Q: The target is PTS sugar transporter subunit IIB from an unclassified Spiroplasma: MERKILLACSAGMSTSMVVNKMEKLAQQRNEKCEILALPASDAMDRLNEGWEIILLGPQVRFLETQFKQAAQKQGLDLPIAIIPFQDYAVADADKIFKLVEKTLVNFKK

The starting binder is an antibody Fv: VH: QVQLVESGGGVVQPGGSLRLSCAASGFTFSTSDMHWVRQVPGKGLEWVAIITGEDDDTYYADSVQGRFTISRDNSKKTLFLRMNSLRAEDTAVYYCAKELKSWPALGYWGQGTLVTVSS VL: DIQMTQSPSTLSASVGDRVTITCRASQGISNFLAWYQQKPGKAPKLLIYKASTLQSGVPSRFSGSGSGTEFTLTITSLQPEDFATYYCQQLLLDFTFGQGTKVEIK

Folding the sequences together gives this model.
């Protein structure tokens, strides 16, 4: 099953490292994964593109409510999670994917 | 009115431990992102640590990672900094600070508490 | 780690002067920048956040500009209470401060 993930963030080196490590780990696991990282304002304009989940970088964590409201206005049932600071800073792809799976499971309830 | 009052500073030997407290009032503590910032006397500001509201996510400056622990007790509206393996370069005034509600800037600061690490 | 460099380190000025302080980031930080004022023996006070937004209660003679890697704090008519040290801080991830700019009486 292909994962389709939108990462809302601020531009920067840490964001590229997170995406690269997540893609690398997915490849090692023989899993298809589409990850697009965008600045939060751009991500807000692209919610209706079939994303399974929105991840927020810790630097934009305060936008969670606005993302939820924007998704609701478009009739989207879109899970949203905030990546913990340490996991983002060291680009811990395994923990970030575990956050994705936990969020998807909790959202379906 | 937001108030932040630090306590627990003092003189400690190198390798020792100390716990700082910050008593908070005048805002919803449990949902607020809180920081510690320090300043060596006569020098500039150095960010130390953050703890986020509700989910208690933490992050540390490289200079203190593994030695310091930020924590909070929401029932007592108190922020803590546990400092272990203290070094001379940890000598500073320690401030607790609260983020603004909708942006990560430090809108409110305590008066600071002095930590001196010396033999 | 994002380094913040302020210039000048010390600035001599007279009441009524226009004062400009610059802050440079080692990599792009968008508008995740704040400015603080600190007087001796006191805690810092937030002046500006989002690079250009004045905090409530801050006089309009203070202004901030810039984005990305270069930022400026301007005081358009320096008052006696403005002699202090000023710090920038990046707010993108690890919250580092500039080294400070001391504004002194000429």
């Amino acid at each position: 099953m292909e994962r389709k993930i939108l990462l809302a963030c601020s531009a920067g080196m840490s964001t590229s490292m997170v995406v690269n490590k997540m893609e690398k780990l997915a490849q090692q696991r023989n899993e298809k994964c589409e990850i697009l990282a965008l600045p939060a304002s751009d991500a807000m304009d692209r919610l209706n593109e079939g994303w399974e989940i929105i991840l927020l970088g810790p630097q934009v964590r305060f936008l969670e409510t606005q993302f939820k409201q924007a998704a609701q206005k478009q009739g989207l049932d879109l899970p949203i999670a905030i990546i913990p600071f340490q996991d983002y800073a060291v680009a811990d792809a395994d923990k970030i994917f575990k956050l994705v799976e936990k969020t998807l499971v909790n959202f379906k309830k | 009115q937001v108030q932040l009052v630090e306590s627990g500073g003092g003189v400690v030997q190198p390798g020792g431990s100390l716990r700082l407290s910050c008593a908070a009032s005048g805002f919803t503590f449990s949902t607020s992102d809180m920081h510690w910032v320090r300043q060596v006397p006569g020098k500039g500001l150095e960010w130390v640590a953050i703890i986020t509201g509700e989910d208690d996510d933490t992050y540390y400056a490289d200079s203190v990672q593994g030695r310091f622990t930020i924590s909070r007790d929401n029932s007592k509206k108190t922020l803590f900094l546990r400092m272990n393996s203290l070094r001379a370069e940890d000598t500073a005034v320690y401030y607790c600070a609260k983020e603004l509600k909708s942006w990560p800037a430090l809108g409110y600061w305590g008066q600071g508490t002095l930590v001196t690490v010396s033999s | 780690d994002i380094q913040m460099t302020q210039s000048p380190s010390t600035l001599s000025a007279s009441v009524g002067d226009r004062v400009t302080i610059t802050c440079r980031a080692s990599q792009g930080i968008s508008n995740f920048l704040a400015w603080y004022q600190q007087k001796p023996g006191k805690a810092p006070k937030l002046l500006i956040y989002k690079a250009s937004t004045l905090q409530s209660g801050v006089p309009s003679r203070f202004s901030g500009s810039g984005s990305g890697t270069e930022f400026t704090l301007t005081i358009t008519s320096l008052q006696p209470e403005d002699f202090a040290t000023y710090y920038c801080q990046q707010l993108l991830l690890d919250f580092t401060f500039g080294q400070g700019t001391k504004v002194e009486i000429k």

Where do they meet?

A: The site includes target R61, F62, F85 and A89 in helices, and Q59 and P84 in loops. Heavy D33 and E99 form salt bridges with target R61, while both chains pack around target F85 and F62. Numbering runs sequentially along each chain. All structures and binding effects here are computed, not measured. Each trial builds on the working design, the best so far.

Q: The first trial combines heavy I50V, heavy Y59F and light F95L. All three original residues touch target F85, and heavy Y59 also touches target A89. Is this a predicted improvement?

A: No, a step backward, with no reliable binding pose. Trimming three side chains may loosen the pocket around target F85, though their effects cannot be separated.

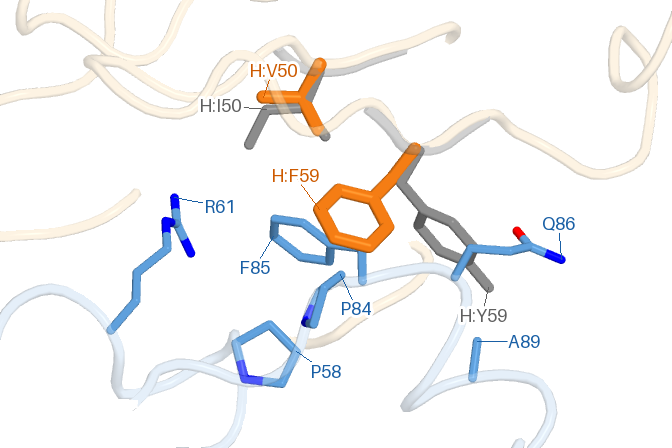
Heavy Y59F and I50V are overlaid on the earlier pose near target F85 and A89, with old side chains gray, new ones orange and target residues blue. The close-ups each come from a single predicted structure, whose polar contacts are dashed; a bond that most other predictions lack is treated as absent in the text.

Q: Heavy Y59M comes with heavy P104I and light L92F, at positions touching target F85 and A89, F62, and Q59, respectively. What is the predicted impact?

A: Binding strength decreases. The model cannot place this variant confidently, and no single replacement can be blamed.

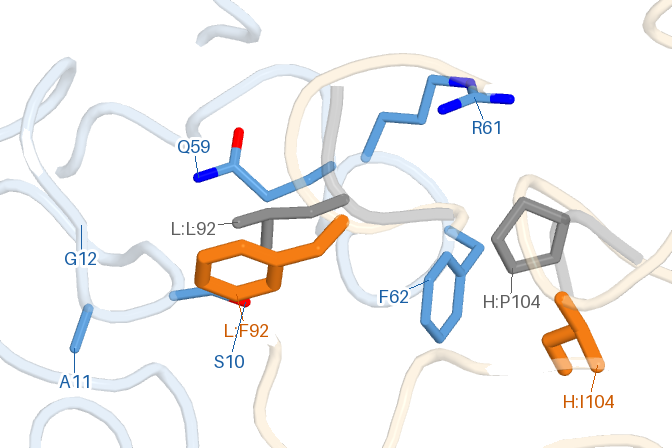
Light L92F and heavy P104I are overlaid on the earlier pose near target Q59 and F62.

Q: Heavy Y59G alone removes the ring lying against target F85 and A89. Does it strengthen predicted binding?

A: No, binding gets weaker and the pose is uncertain. Glycine leaves no side chain to cover that patch, suggesting the tyrosine's packing matters.

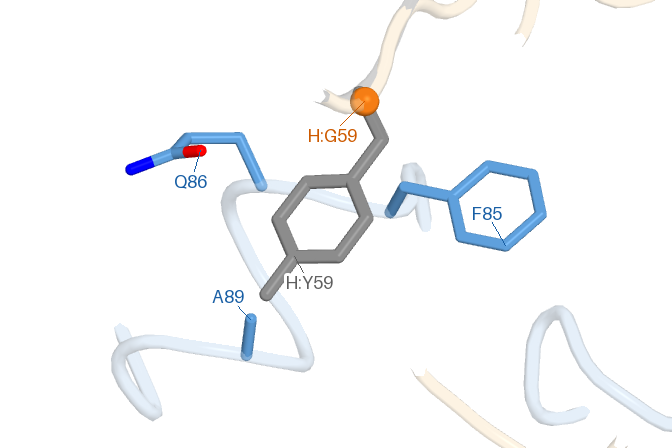
Heavy Y59G is overlaid on the earlier pose near target F85, Q86 and A89.

Q: Next are heavy D57R, Y59V and E99Q. Heavy D57 touches target P84 and F85 and hydrogen-bonds to the latter's backbone, heavy Y59 covers target F85 and A89, and heavy E99 pairs with target R61. Is an improvement expected?

A: No, a step backward, without a dependable pose. Reversing one charge, neutralizing another and removing a ring could each contribute.

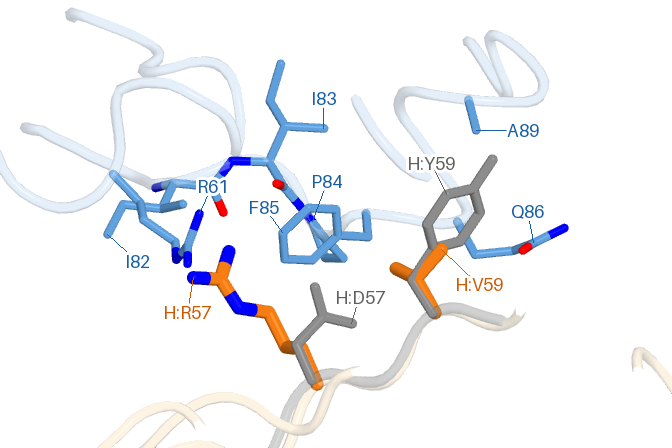
Heavy D57R and Y59V are overlaid on the earlier pose near target P84, F85 and A89.

Q: Light F32 rests against target F62. How does light F32Y affect predicted binding?

A: Binding strength increases, and this becomes the working design. The tyrosine touches target S10 instead and hydrogen-bonds to the backbone of target Q59, while light L93 gains contact with target A89. The added hydroxyl probably anchors the ring to the target's loop.

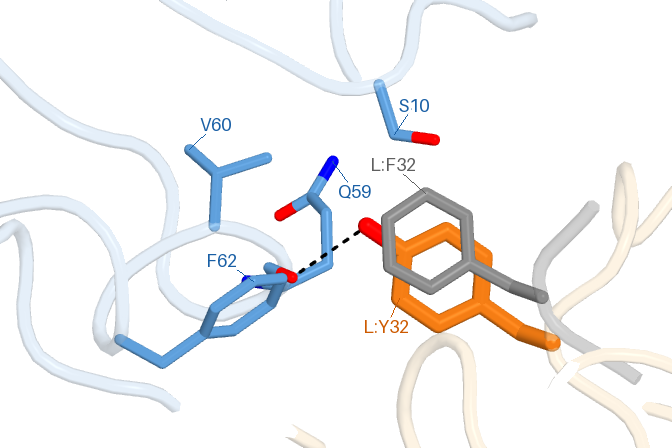
Light F32Y is shown with target S10, Q59 and F62.

Q: Light L92 touches target Q59. Does light L92W strengthen modelled binding?

A: Yes, greatly, and it joins the working design. The tryptophan packs against target S10 and Q59, and its backbone hydrogen-bonds to that glutamine. Its broad ring likely fills space leucine leaves open. Heavy E54 also now lies near the similarly charged target E64.

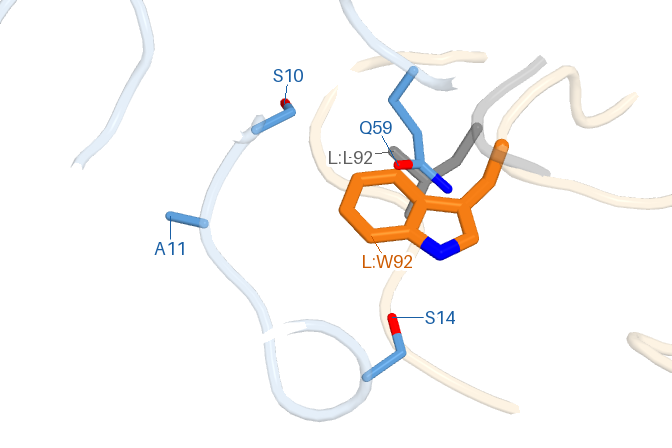
Light L92W is shown with target S10, S14 and Q59.

Q: Light L93 touches target A89. Is light L93F a predicted improvement?

A: No, a step backward. The ring reaches both target F85 and A89, but light W92 loses its backbone hydrogen bond to target Q59. The extra bulk may shift the loop.

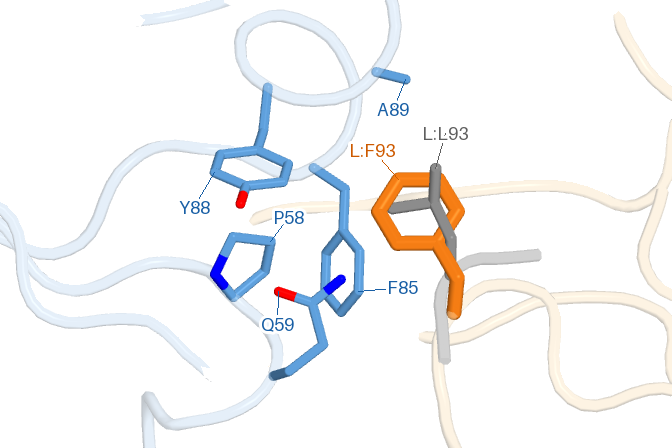
Light L93F is shown with target Q59, F85 and A89.

Q: Heavy D57 touches target P84 and bonds to the backbone of target F85. What is the expected impact of heavy D57F?

A: Binding strength falls sharply, and no trustworthy pose emerges. Phenylalanine's side chain cannot make that hydrogen bond and may be too large here.

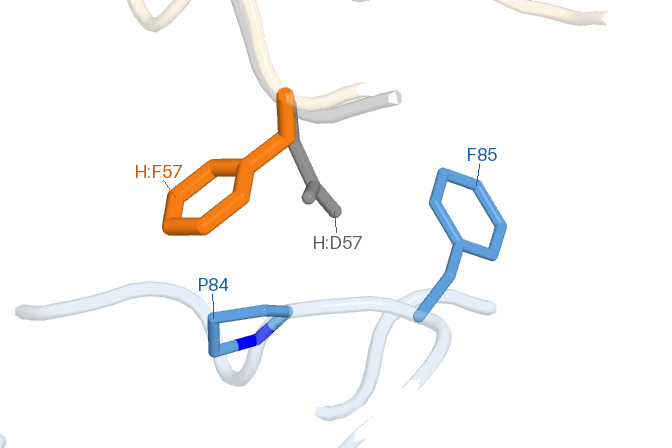
Heavy D57F is overlaid on the earlier pose near target P84 and F85.

Q: Heavy D55Y comes with light L93F and D94G. Neither aspartate has a steady target contact, while light L93 touches target A89. Is predicted binding stronger?

A: No, it gets much weaker, with an unresolved pose. Light L93F is unfavorable alone, and glycine might further loosen that loop, but each replacement's share is unknown.

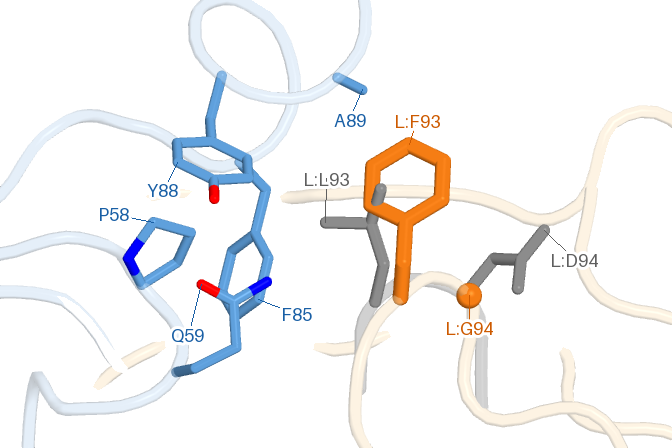
Light L93F and D94G are overlaid on the earlier pose near target F85 and A89.

Q: Light Y32N, W92D and F95E replace two rings that pack against target S10 and Q59, at positions hydrogen-bonded to the latter, and a third touching target F85. Is this a predicted improvement?

A: No, a large step backward. Light N32 bonds to the backbone of target S10 and light D92 to target Q59, but light E95 finds no steady partner. Heavy D57 and light L93 gain some packing, while heavy Y59 loses contact with target Q86. Polar bonds apparently cannot make up for the lost aromatic surface.

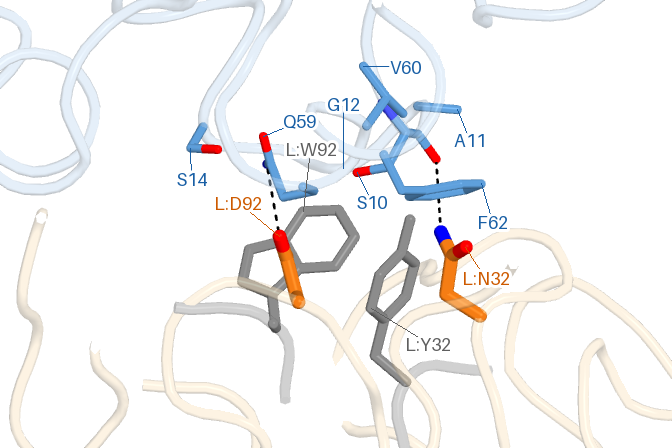
Light W92D and Y32N are shown with target S10 and Q59.

Q: In the working design, heavy T52 packs against target F85. What is the predicted effect of heavy T52Q?

A: Binding strength decreases greatly. The glutamine touches target R61 instead, suggesting that compact threonine better fits the space beside target F85.

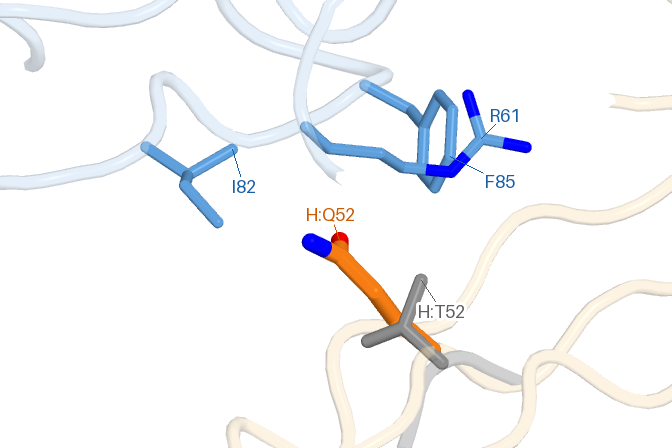
Heavy T52Q is shown with target R61, I82 and F85.

Q: Heavy P104 lies against target F62. Does heavy P104T strengthen predicted binding?

A: No, binding gets far weaker, and the placement is unreliable. Proline probably supplies both a nonpolar face and a constraint on the loop's shape.

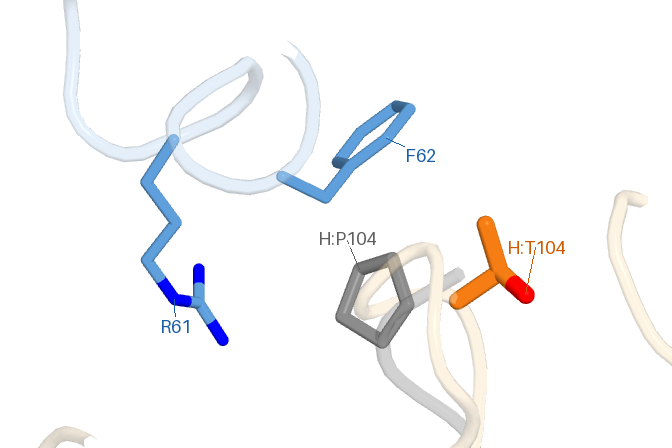
Heavy P104T is overlaid on the earlier pose near target R61 and F62.

Q: Consider heavy E54K, heavy D57W and light Y32L. Heavy E54 sits near target E64, heavy D57 holds target P84 and F85, and light Y32 holds target S10 and Q59. Is an improvement predicted?

A: No, a large step backward, with no settled pose. Losing two hydrogen bonds to the target's backbone could outweigh any attraction the lysine offers.

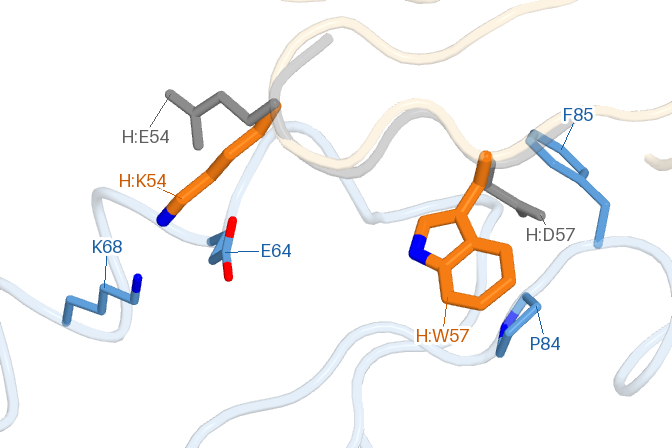
Heavy D57W and E54K are overlaid on the earlier pose near target E64, P84 and F85.

Q: Heavy E54Y alone removes the negative charge beside target E64. What is its predicted impact?

A: Binding strength is essentially unaffected, so the glutamate stays. The tyrosine only grazes target E64, and the original repulsion may cost little.

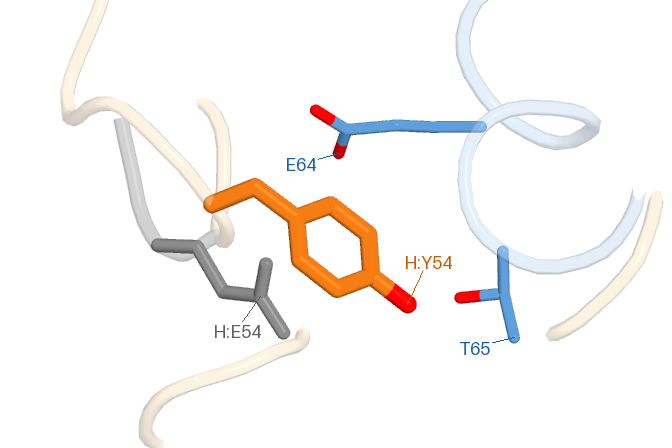
Heavy E54Y is shown with target E64 and T65.

Q: Heavy D55T, at a position without steady contact, accompanies light Y32L and W92Y, at the two positions gripping target S10 and Q59. Is modelled binding stronger?

A: No, it gets much weaker, and the pose is doubtful. Shrinking both light-chain side chains plausibly undoes that grip, although no replacement is isolated.

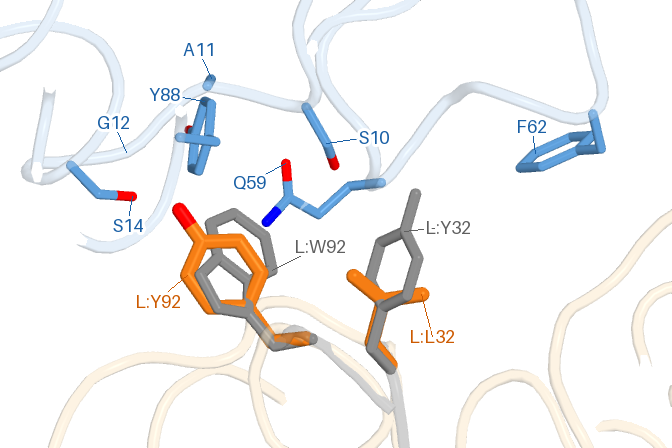
Light W92Y and Y32L are overlaid on the earlier pose near target S10 and Q59.

Q: Light W92R changes only the tryptophan against target S10 and Q59. Is it a predicted improvement?

A: No, a large step backward, without a credible pose. A flexible, charged side chain seems a poor substitute for the broad ring.

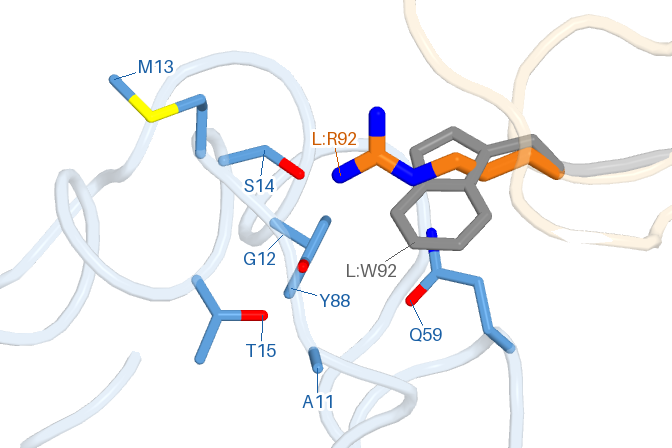
Light W92R is overlaid on the earlier pose near target A11, S14 and Q59.

Q: Heavy D55Y, T58R and S102D come together. The first two positions lack steady contacts, and heavy S102 just brushes target F62. What is the predicted impact?

A: Binding strength increases, and all three enter the working design. Heavy Y55 packs against target E64 and I82 and hydrogen-bonds to that glutamate. Heavy D102 packs against target F62, while heavy R58 has no steady partner. The added contacts may explain the gain, but the credit belongs to the set.

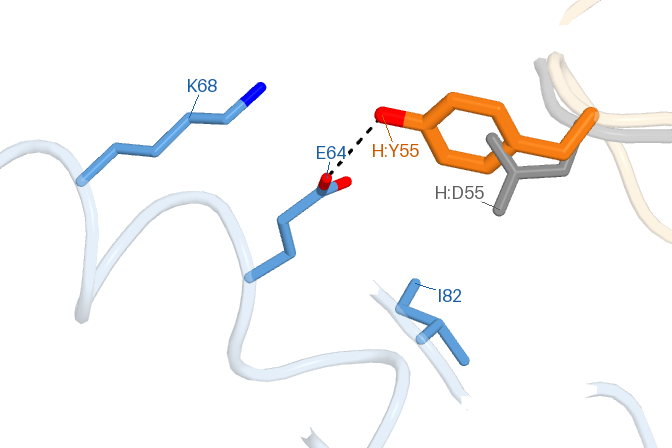
Heavy D55Y is shown with target E64, K68 and I82.

Q: Heavy Y55F removes the hydroxyl from the ring touching target E64 and I82. Does it strengthen predicted binding?

A: No, binding gets weaker. Phenylalanine keeps only a faint contact with target E64, suggesting the hydrogen bond holds the ring in place.

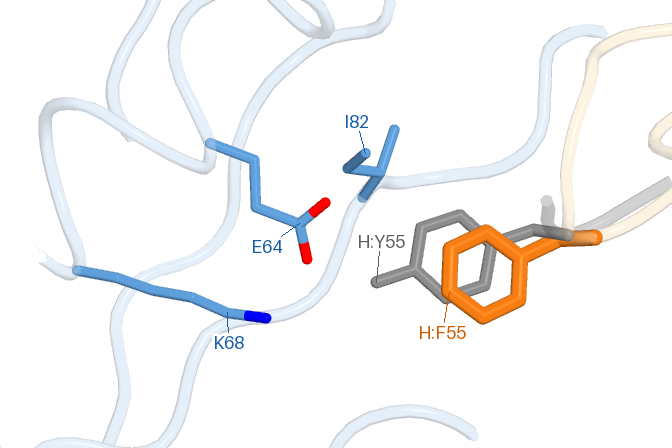
Heavy Y55F is shown with target E64, K68 and I82.

Q: Which design is best overall?

A: The one carrying light F32Y and L92W with heavy D55Y, T58R and S102D. Its predicted binding is far better than the start's, and its interface is confidently modelled: VH: QVQLVESGGGVVQPGGSLRLSCAASGFTFSTSDMHWVRQVPGKGLEWVAIITGEYDDRYYADSVQGRFTISRDNSKKTLFLRMNSLRAEDTAVYYCAKELKDWPALGYWGQGTLVTVSS VL: DIQMTQSPSTLSASVGDRVTITCRASQGISNYLAWYQQKPGKAPKLLIYKASTLQSGVPSRFSGSGSGTEFTLTITSLQPEDFATYYCQQLWLDFTFGQGTKVEIK

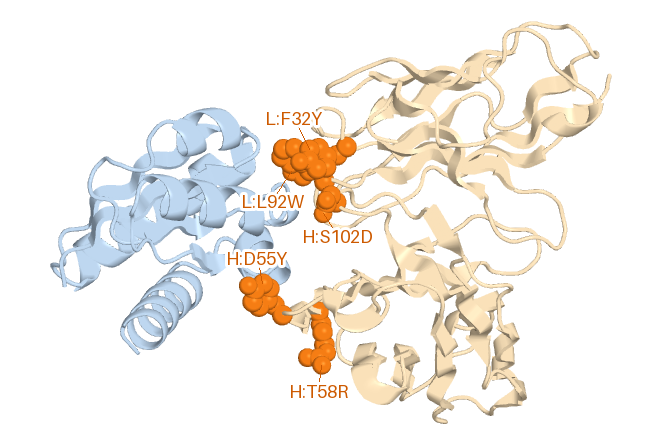
The final complex shows the target in pale blue, the binder in pale orange and the changed side chains as orange spheres.

Q: What does this target want from a binder?

A: The predictions favor aromatic cover over target S10 and Q59, with tryptophan at light 92 and a hydrogen-bonding tyrosine at light 32. Around target F85 and A89, they favor compact heavy T52, aromatic heavy Y59, moderately sized light L93, and heavy D57 bonded to the target's backbone. Heavy I50 and light F95 complete that pocket, though neither is tested alone.

Heavy P104 suits target F62, and heavy Y55 offers a hydroxyl to target E64. Heavy D33 and E99 keep their salt bridges with target R61, but their separate value is untested.

The predictions argue against trading the interface rings for small or charged residues, adding bulk at heavy 52, heavy 57 or light 93, and gaining a contact at the expense of an existing hydrogen bond.